Minibinder design against a Methylobacterium nucleotidyl transferase domain protein

The site on this target, a polymerase nucleotidyl transferase domain-containing protein from Methylobacterium, mixes exposed hydrophobic side chains with aspartates and glutamates. A binder has to cover the greasy surface without stranding the nearby acids away from water or a partner. Everything said here about binding comes from computed structures and outcomes, not from measurements.

Target sequence: MTALLDRAMARARRRPAAKQDEIARLVLAHAGEAETAPDGVDAQTRRAVQAFLRHLDGRYPIREAILFGNRARQTHTAESDADLALVLDGERGDRMTVTLDMAEVAVDVLMETEVLIQPLPFWTGEFAHPDRFSNPALIEAIRRDGLRISHAASAG

Starting 85-residue minibinder: NESTEEIGEAMREILEILEMLKDARRISPRIATRLYRQFVRLIGIKAAEKQGEDGDVDELIGQLRRILRRVFRRRIRRFRRRRRR

Predicted structure:
């Protein structure tokens, strides 16, 4: 237990019981947000990714959204970026143009959820043939470690 | 490097917009730092691409400025409503 946490708990114990319960609920909520759900994605990350996908709904033919990096490996903090691969159907477009459009949505999500999504668009052909992508090791890592975020109802 | 100076000046404008948003309490210092880092990352990715040169990076920086201006306009309206207590 850190000295700071000790001091905070000592001060909290001096508050009226209702205030102690409020403080305890906040602590448990933050601890619960860090805990991993059965699908391997914590609640804070899921809320941010779902908000991001909702903002993009109908704008891109998203086949898959795959969380990777620190948040997928459970090595993250609440302030870590959320690396998100977006596998798009259709003909390959301009990656930087799509990335910038998605980055604007990520700015809105950051302000809503305090999680910064780092979007990385791919097209299905690139994902099927990593040897043709400029960084095949990245696609391989996403496949190995990535967690698919289900937003299937939005595929409409 | 002349390209480095041009990128530095354009990034300074982005930083000035973020500082103005911080000063007006539209974003927190933590959020401003994370947005700046994201934009530096995107510029670094573009600069590392084999197909583009200095002109492509300048266009990217212009697009990033436009993103901040659009977000800034949305945040100003919401911020004014909160500040009117």
């Amino acid at each position: 237990m850190t000295a700071l946490l000790d001091r905070a708990m000592a001060r909290a114990r001096r508050r009226p019981a209702a205030k102690q319960d409020e403080i305890a609920r906040l602590v448990l909520a933050h601890a619960g947000e860090a805990e991993t759900a059965p699908d391997g994605v914590d609640a804070q990350t899921r809320r941010a990714v779902q908000a991001f996908l909702r903002h993009l709904d109908g704008r891109y033919p998203i086949r898959e959204a795959i969380l990777f990096g620190n948040r997928a490996r459970q090595t993250h903090t609440a302030e870590s970026d959320a690396d998100l691969a977006l596998v798009l159907d259709g003909e390959r477009g301009d990656r930087m143009t799509v990335t910038l459009d998605m980055a604007e949505v990520a700015v809105d999500v950051l302000m809503e959820t305090e999680v910064l999504i780092q979007p990385l668009p791919f097209w299905t052909g690139e994902f099927a043939h990593p040897d043709r992508f400029s960084n095949p090791a990245l696609i391989e890592a996403i496949r190995r470690d990535g967690l698919r975020i289900s937003h299937a109802a939005s595929a409409g | 490097n002349e390209s480095t100076e041009e990128i530095g000046e354009a990034m300074r404008e982005i930083l000035e917009i973020l500082e103005m948003l911080k000063d007006a309490r539209r974003i927190s210092p933590r959020i401003a730092t994370r947005l700046y880092r994201q934009f530096v990352r995107l510029i670094g990715i573009k600069a590392a691409e084999k197909q583009g040169e200095d002109g492509d990076v300048d266009e990217l920086i212009g697009q990033l400025r436009r993103i901040l201006r659009r977000v800034f306009r949305r945040r100003i309206r919401r911020f004014r409503r909160r500040r009117r207590r």

The binder faced the site mainly with its second and third helices. A script chose the mutations, all in the binder, and each variant was built on and compared with the running best, initially the starting design.

Variant 1. Lysine 46 to methionine was paired with arginine 70 to lysine. Lys46, in helix 2, had rested against target Met96, and Arg70, in helix 3, had packed and formed a salt bridge with target Glu104. The variant scored far below the running best and yielded no reliable binding pose. Lysine keeps the charge but lacks arginine's broad hydrogen-bonding group, which may have mattered, though either mutation could have been responsible.

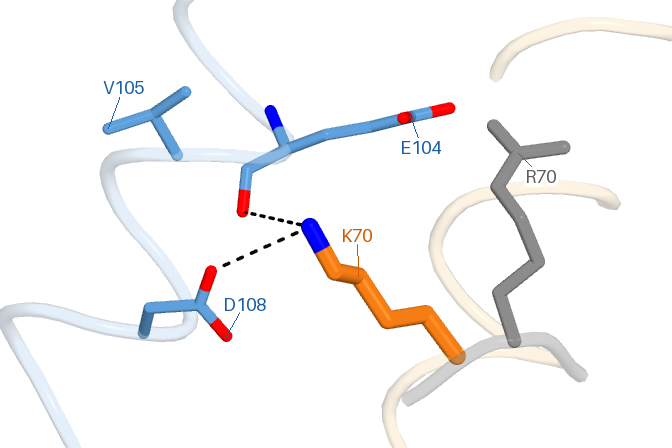
Arginine 70 to lysine, with the old side chain in gray, the new one in orange, and target Glu104, Val105 and Asp108 in blue. Only one of the repeated predictions is pictured each time, with dashes for its possible hydrogen bonds; the description keeps to bonds found in a majority of the models.

Variant 2. Arginine 30 to alanine and leucine 35 to phenylalanine both altered helix 2. Arg30 had formed salt bridges with target Glu79 and Glu114, while Leu35 had sat against target Val107 and Leu110. This design was expected to be a much weaker binder and could not be placed with confidence. Lost charge pairing and crowding by the ring were both plausible causes.

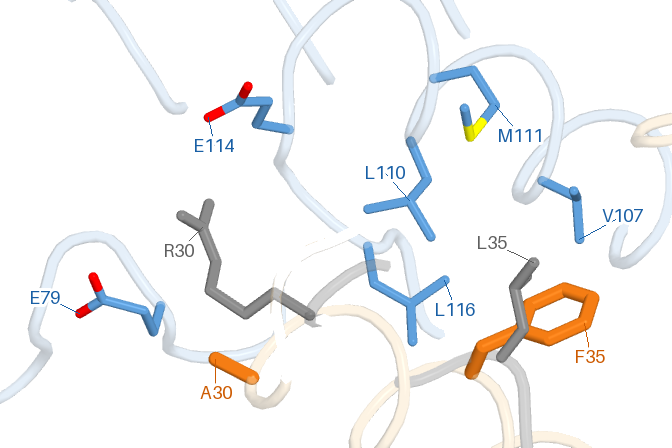
Arginine 30 to alanine and leucine 35 to phenylalanine, with target Glu79, Val107, Leu110 and Glu114.

Variant 3. The same positions changed again, arginine 30 to leucine and leucine 35 to methionine, replacing the partner of target Glu79 and Glu114 and the side chain covering target Val107 and Leu110. The pair underperformed badly in silico, with no dependable pose. Leucine cannot pair with acids, and flexible methionine may have fitted less snugly, but their effects were not separated.

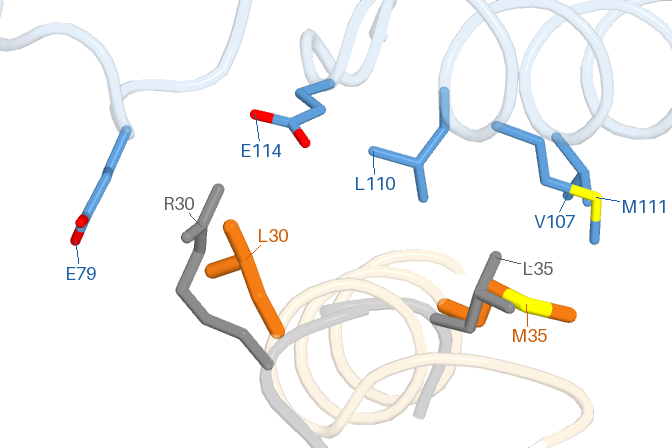
Arginine 30 to leucine and leucine 35 to methionine, near target Glu79, Val107, Leu110 and Glu114.

Variant 4. Leucine 42 to serine came with leucine 60 to isoleucine. Leu42, in helix 2, had grazed target Met96, Thr99, Leu100 and Ala103, and Leu60, in helix 3, had leaned on target Leu100. The result scored far below the running best, and its placement was uncertain. A small polar serine may have left a gap over this largely hydrophobic patch, or isoleucine's different branching may have spoiled the fit.

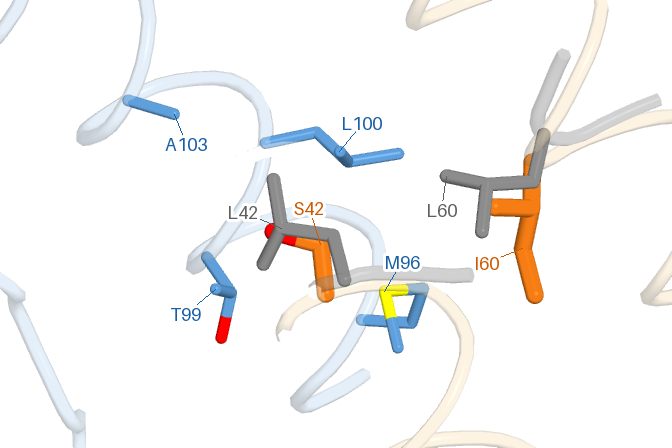
Leucine 42 to serine and leucine 60 to isoleucine, with target Met96, Thr99, Leu100 and Ala103.

Variant 5. Arginine 34 to asparagine and lysine 46 to serine shortened side chains on helix 2. Arg34 had hydrogen-bonded to the backbone of target Glu79 and Glu114, packed against Glu79 and Leu116, and paired with Asp81. Lys46 had touched target Met96. A weaker binder was expected, and no trustworthy pose emerged. Asparagine probably could not span arginine's network, although the serine may also have contributed.

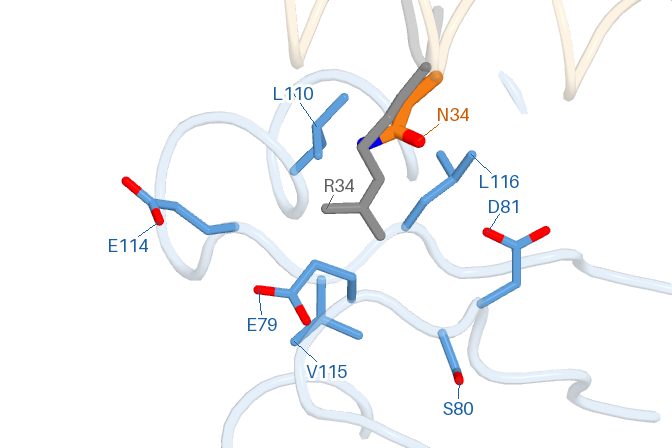
Arginine 34 to asparagine, among target Glu79, Asp81, Glu114 and Leu116.

Variant 6. Isoleucine 67 to leucine changed a helix 3 residue that had lain against target Glu104. The variant underperformed in silico by a wide margin and had no well-defined pose. The old contact did not explain so large an effect, but since the two residues are isomers, shape was the likely issue.

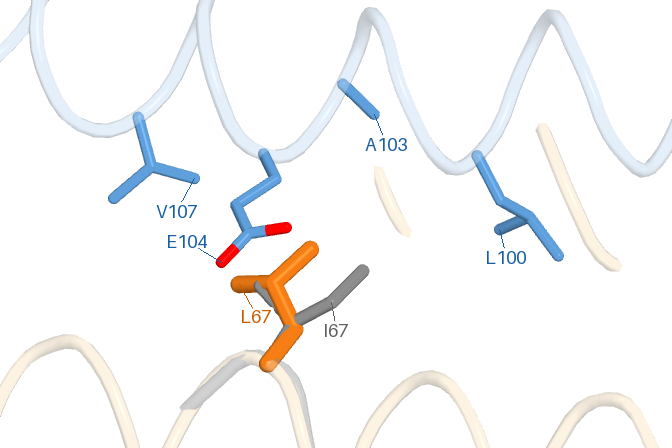
Isoleucine 67 to leucine, beside target Leu100, Ala103, Glu104 and Val107.

Variant 7. Valine 71 to isoleucine added a carbon where helix 3 had met target Val107 and Met111. It scored below the running best, with no convincing placement on the target. This hydrophobic contact may have had little room to spare.

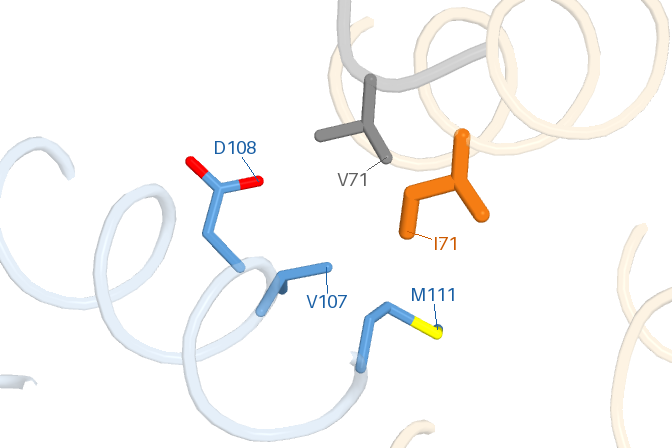
Valine 71 to isoleucine, with target Val107, Asp108 and Met111.

Variant 8. Leucine 35 to histidine replaced the side chain lying on target Val107 and Leu110. The prediction was for a far weaker binder, without a reliable pose. A flat, polar ring was probably a poor match for these aliphatic neighbors.

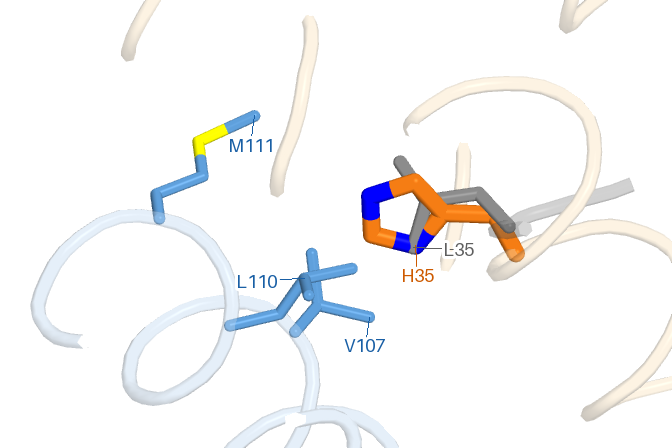
Leucine 35 to histidine, facing target Val107, Leu110 and Met111.

Variant 9. Arginine 30 to glutamate was combined with leucine 64 to lysine. Arg30 had bridged target Glu79 and Glu114, whereas Leu64, in helix 3, had only brushed target Leu100. The combination scored far below the running best and left the binding mode unresolved. Glutamate would be expected to repel those acids, and lysine may have brought charge into a hydrophobic region, so neither could be singled out.

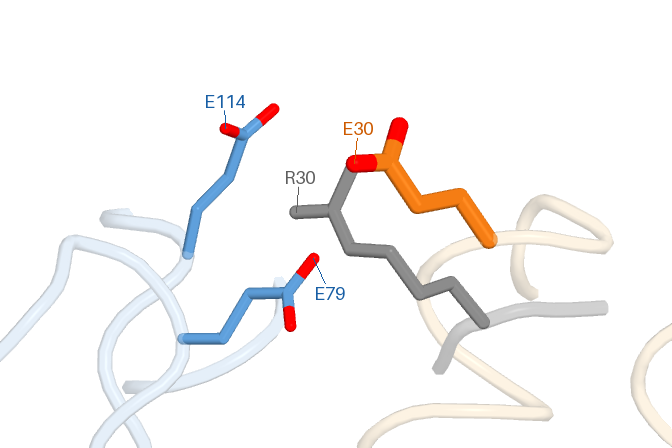
Arginine 30 to glutamate, near target Glu79 and Glu114.

Variant 10. Isoleucine 27 to tyrosine accompanied leucine 35 to valine. Ile27, in a loop, had touched target Met111, and Leu35 had covered target Val107 and Leu110. In silico, the variant underperformed severely, and no credible pose was found. Valine may have been too short, or tyrosine too bulky.

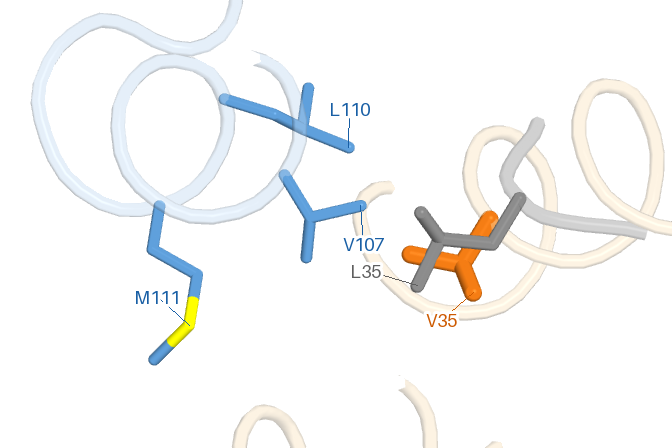
Leucine 35 to valine, with target Val107, Leu110 and Met111.

Variant 11. Glycine 52 to threonine was tried with leucine 60 to phenylalanine. Gly52, in a loop, had made no persistent target contact, and Leu60 had packed against target Leu100. The variant scored above the running best, and both mutations were carried forward. Phe60 reached target Met96 as well as Leu100, while Thr52 made no lasting contact and binder Arg70 stopped packing against target Glu104. Wider hydrophobic coverage by the ring was a plausible reason, though an effect of threonine on the loop could not be excluded.

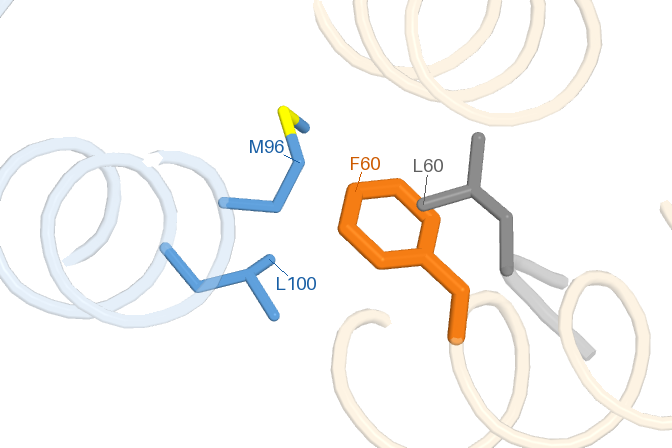
Leucine 60 to phenylalanine, next to target Met96 and Leu100.

Variant 12. Leucine 35 to phenylalanine was now tested alone, at the contact with target Val107 and Leu110. It was expected to be a much weaker binder than the running best, and its pose was unreliable. Since larger, smaller, more flexible and more polar replacements had all appeared in poorly scoring variants, this spot probably needed leucine's particular shape.

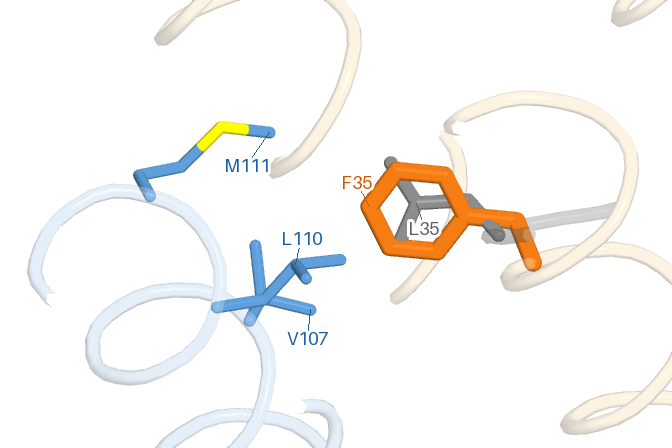
Leucine 35 to phenylalanine, against target Val107, Leu110 and Met111.

Variant 13. Arginine 82 to lysine altered a helix 3 residue with no consistent target contact. The variant scored about level with the running best and was not kept. Lys82 also found no steady partner, while binder Ile31 traded target Met111 for Leu110. Keeping the charge at a position outside the interface probably changed little.

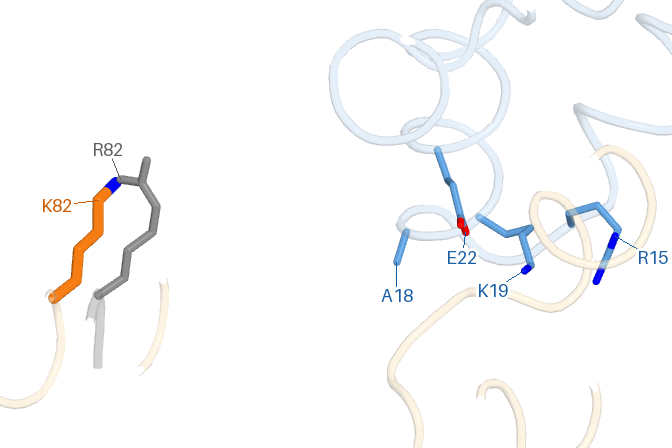
Arginine 82 to lysine, with target Arg15, Ala18, Lys19 and Glu22.

Variant 14. Glutamine 38 to leucine changed a helix 2 residue that had packed against target Leu116 and Gln118 and hydrogen-bonded to the latter. The variant outperformed the running best in silico and replaced it. Leu38 kept only the Leu116 contact, and the pose shifted. Binder Ile31 and Arg34 gained packing on target Leu110, and binder Arg37 hydrogen-bonded to the backbone of target Glu79. Binder Arg34, Leu35 and Leu64 lost their links to target Asp81, Val107 and Leu100, respectively. A better hydrophobic match, together with this reseating, apparently outweighed the lost hydrogen bond.

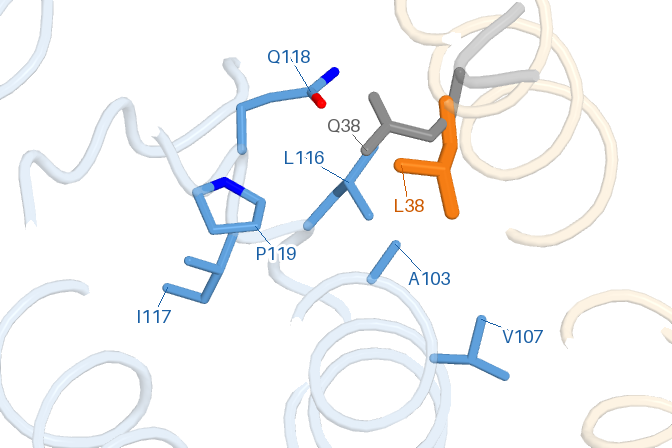
Glutamine 38 to leucine, among target Ala103, Val107, Leu116 and Gln118.

Variant 15. Isoleucine 45 to glutamine was paired with glutamate 49 to serine, both in helix 2. Ile45 had packed against target Met96, which Glu49 had only skimmed. The pair performed much like the running best in silico and was not retained. Gln45 still lay against Met96, and Ser49 had no stable contact. Glutamine's methylene groups may have substituted adequately for isoleucine.

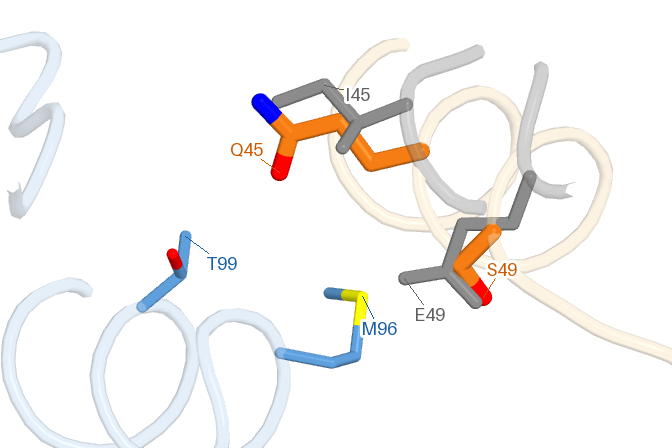
Isoleucine 45 to glutamine and glutamate 49 to serine, near target Met96 and Thr99.

Variant 16. Isoleucine 45 to glutamine returned, this time with glutamine 63 to arginine. Ile45 had touched target Met96, and Gln63, in helix 3, had rested on target Leu100. The variant was expected to be a stronger binder and became the running best. Gln45 packed against target Met96 and Thr99 and hydrogen-bonded to Thr99. Arg63 kept the Leu100 contact and added salt bridges to target Asp101 and Glu104. Elsewhere, binder Ile31 and Arg74 gained packing on target Glu114 and Asp108, respectively, while binder Glu49 came near the like-charged target Asp94. Arginine plausibly suited this border between greasy and acidic surface, but neither mutation was tested alone.

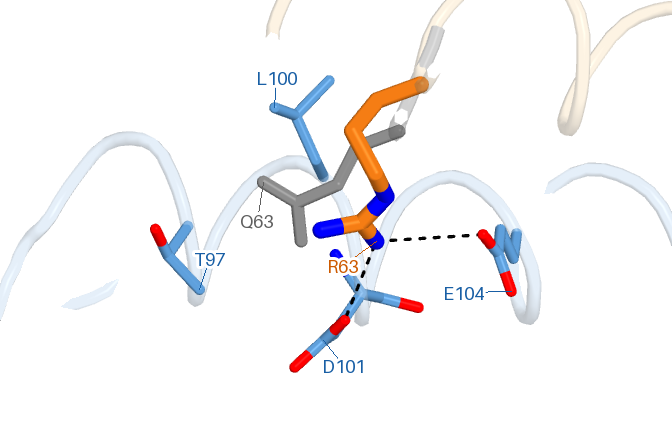
Glutamine 63 to arginine, with target Thr97, Leu100, Asp101 and Glu104.

Variant 16 was the best overall, scoring far above the starting design with a confidently predicted interface. It differed from the start at Leu38, Gln45, Thr52, Phe60 and Arg63.

Final sequence: NESTEEIGEAMREILEILEMLKDARRISPRIATRLYRLFVRLIGQKAAEKQTEDGDVDEFIGRLRRILRRVFRRRIRRFRRRRRR

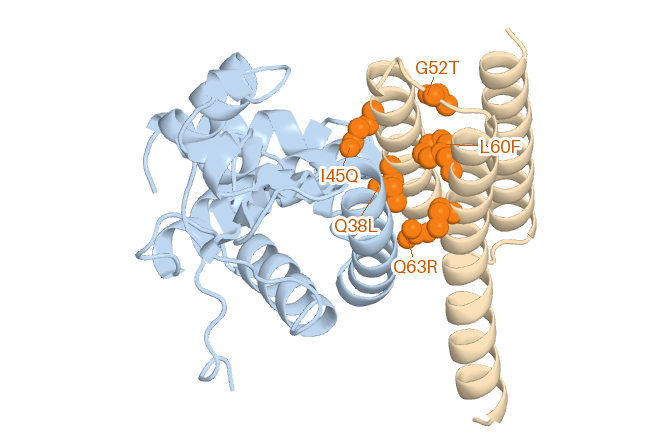
The final complex, with the target in pale blue, the binder in pale orange, and side chains that differ from the start as orange spheres.

For this target, the predictions favored a closely fitted hydrophobic center. Binder Ile31 and Leu35 covered target Leu110, Leu38 met Ala103 and Leu116, Leu42 met Leu100 and Ala103, Phe60 covered Met96 and Leu100, and Val71 sat on Val107. At the edge, binder Gln45 supplied a hydrogen bond to target Thr99.

Around that center, they favored long, positively charged side chains. Binder Arg30, Arg34 and Arg37 served the target's Glu79 and Asp81 loop, while Arg63, Arg66, Arg70 and Arg74 lined its helical acids Asp101, Glu104, Asp108 and Glu112.

The single mutations argued against histidine or phenylalanine at binder position 35, and against even conservative swaps at Ile67 and Val71. Less directly, the paired mutations argued against other replacements of Leu35, a small polar residue at 42, and giving up arginine at 30, 34 or 70.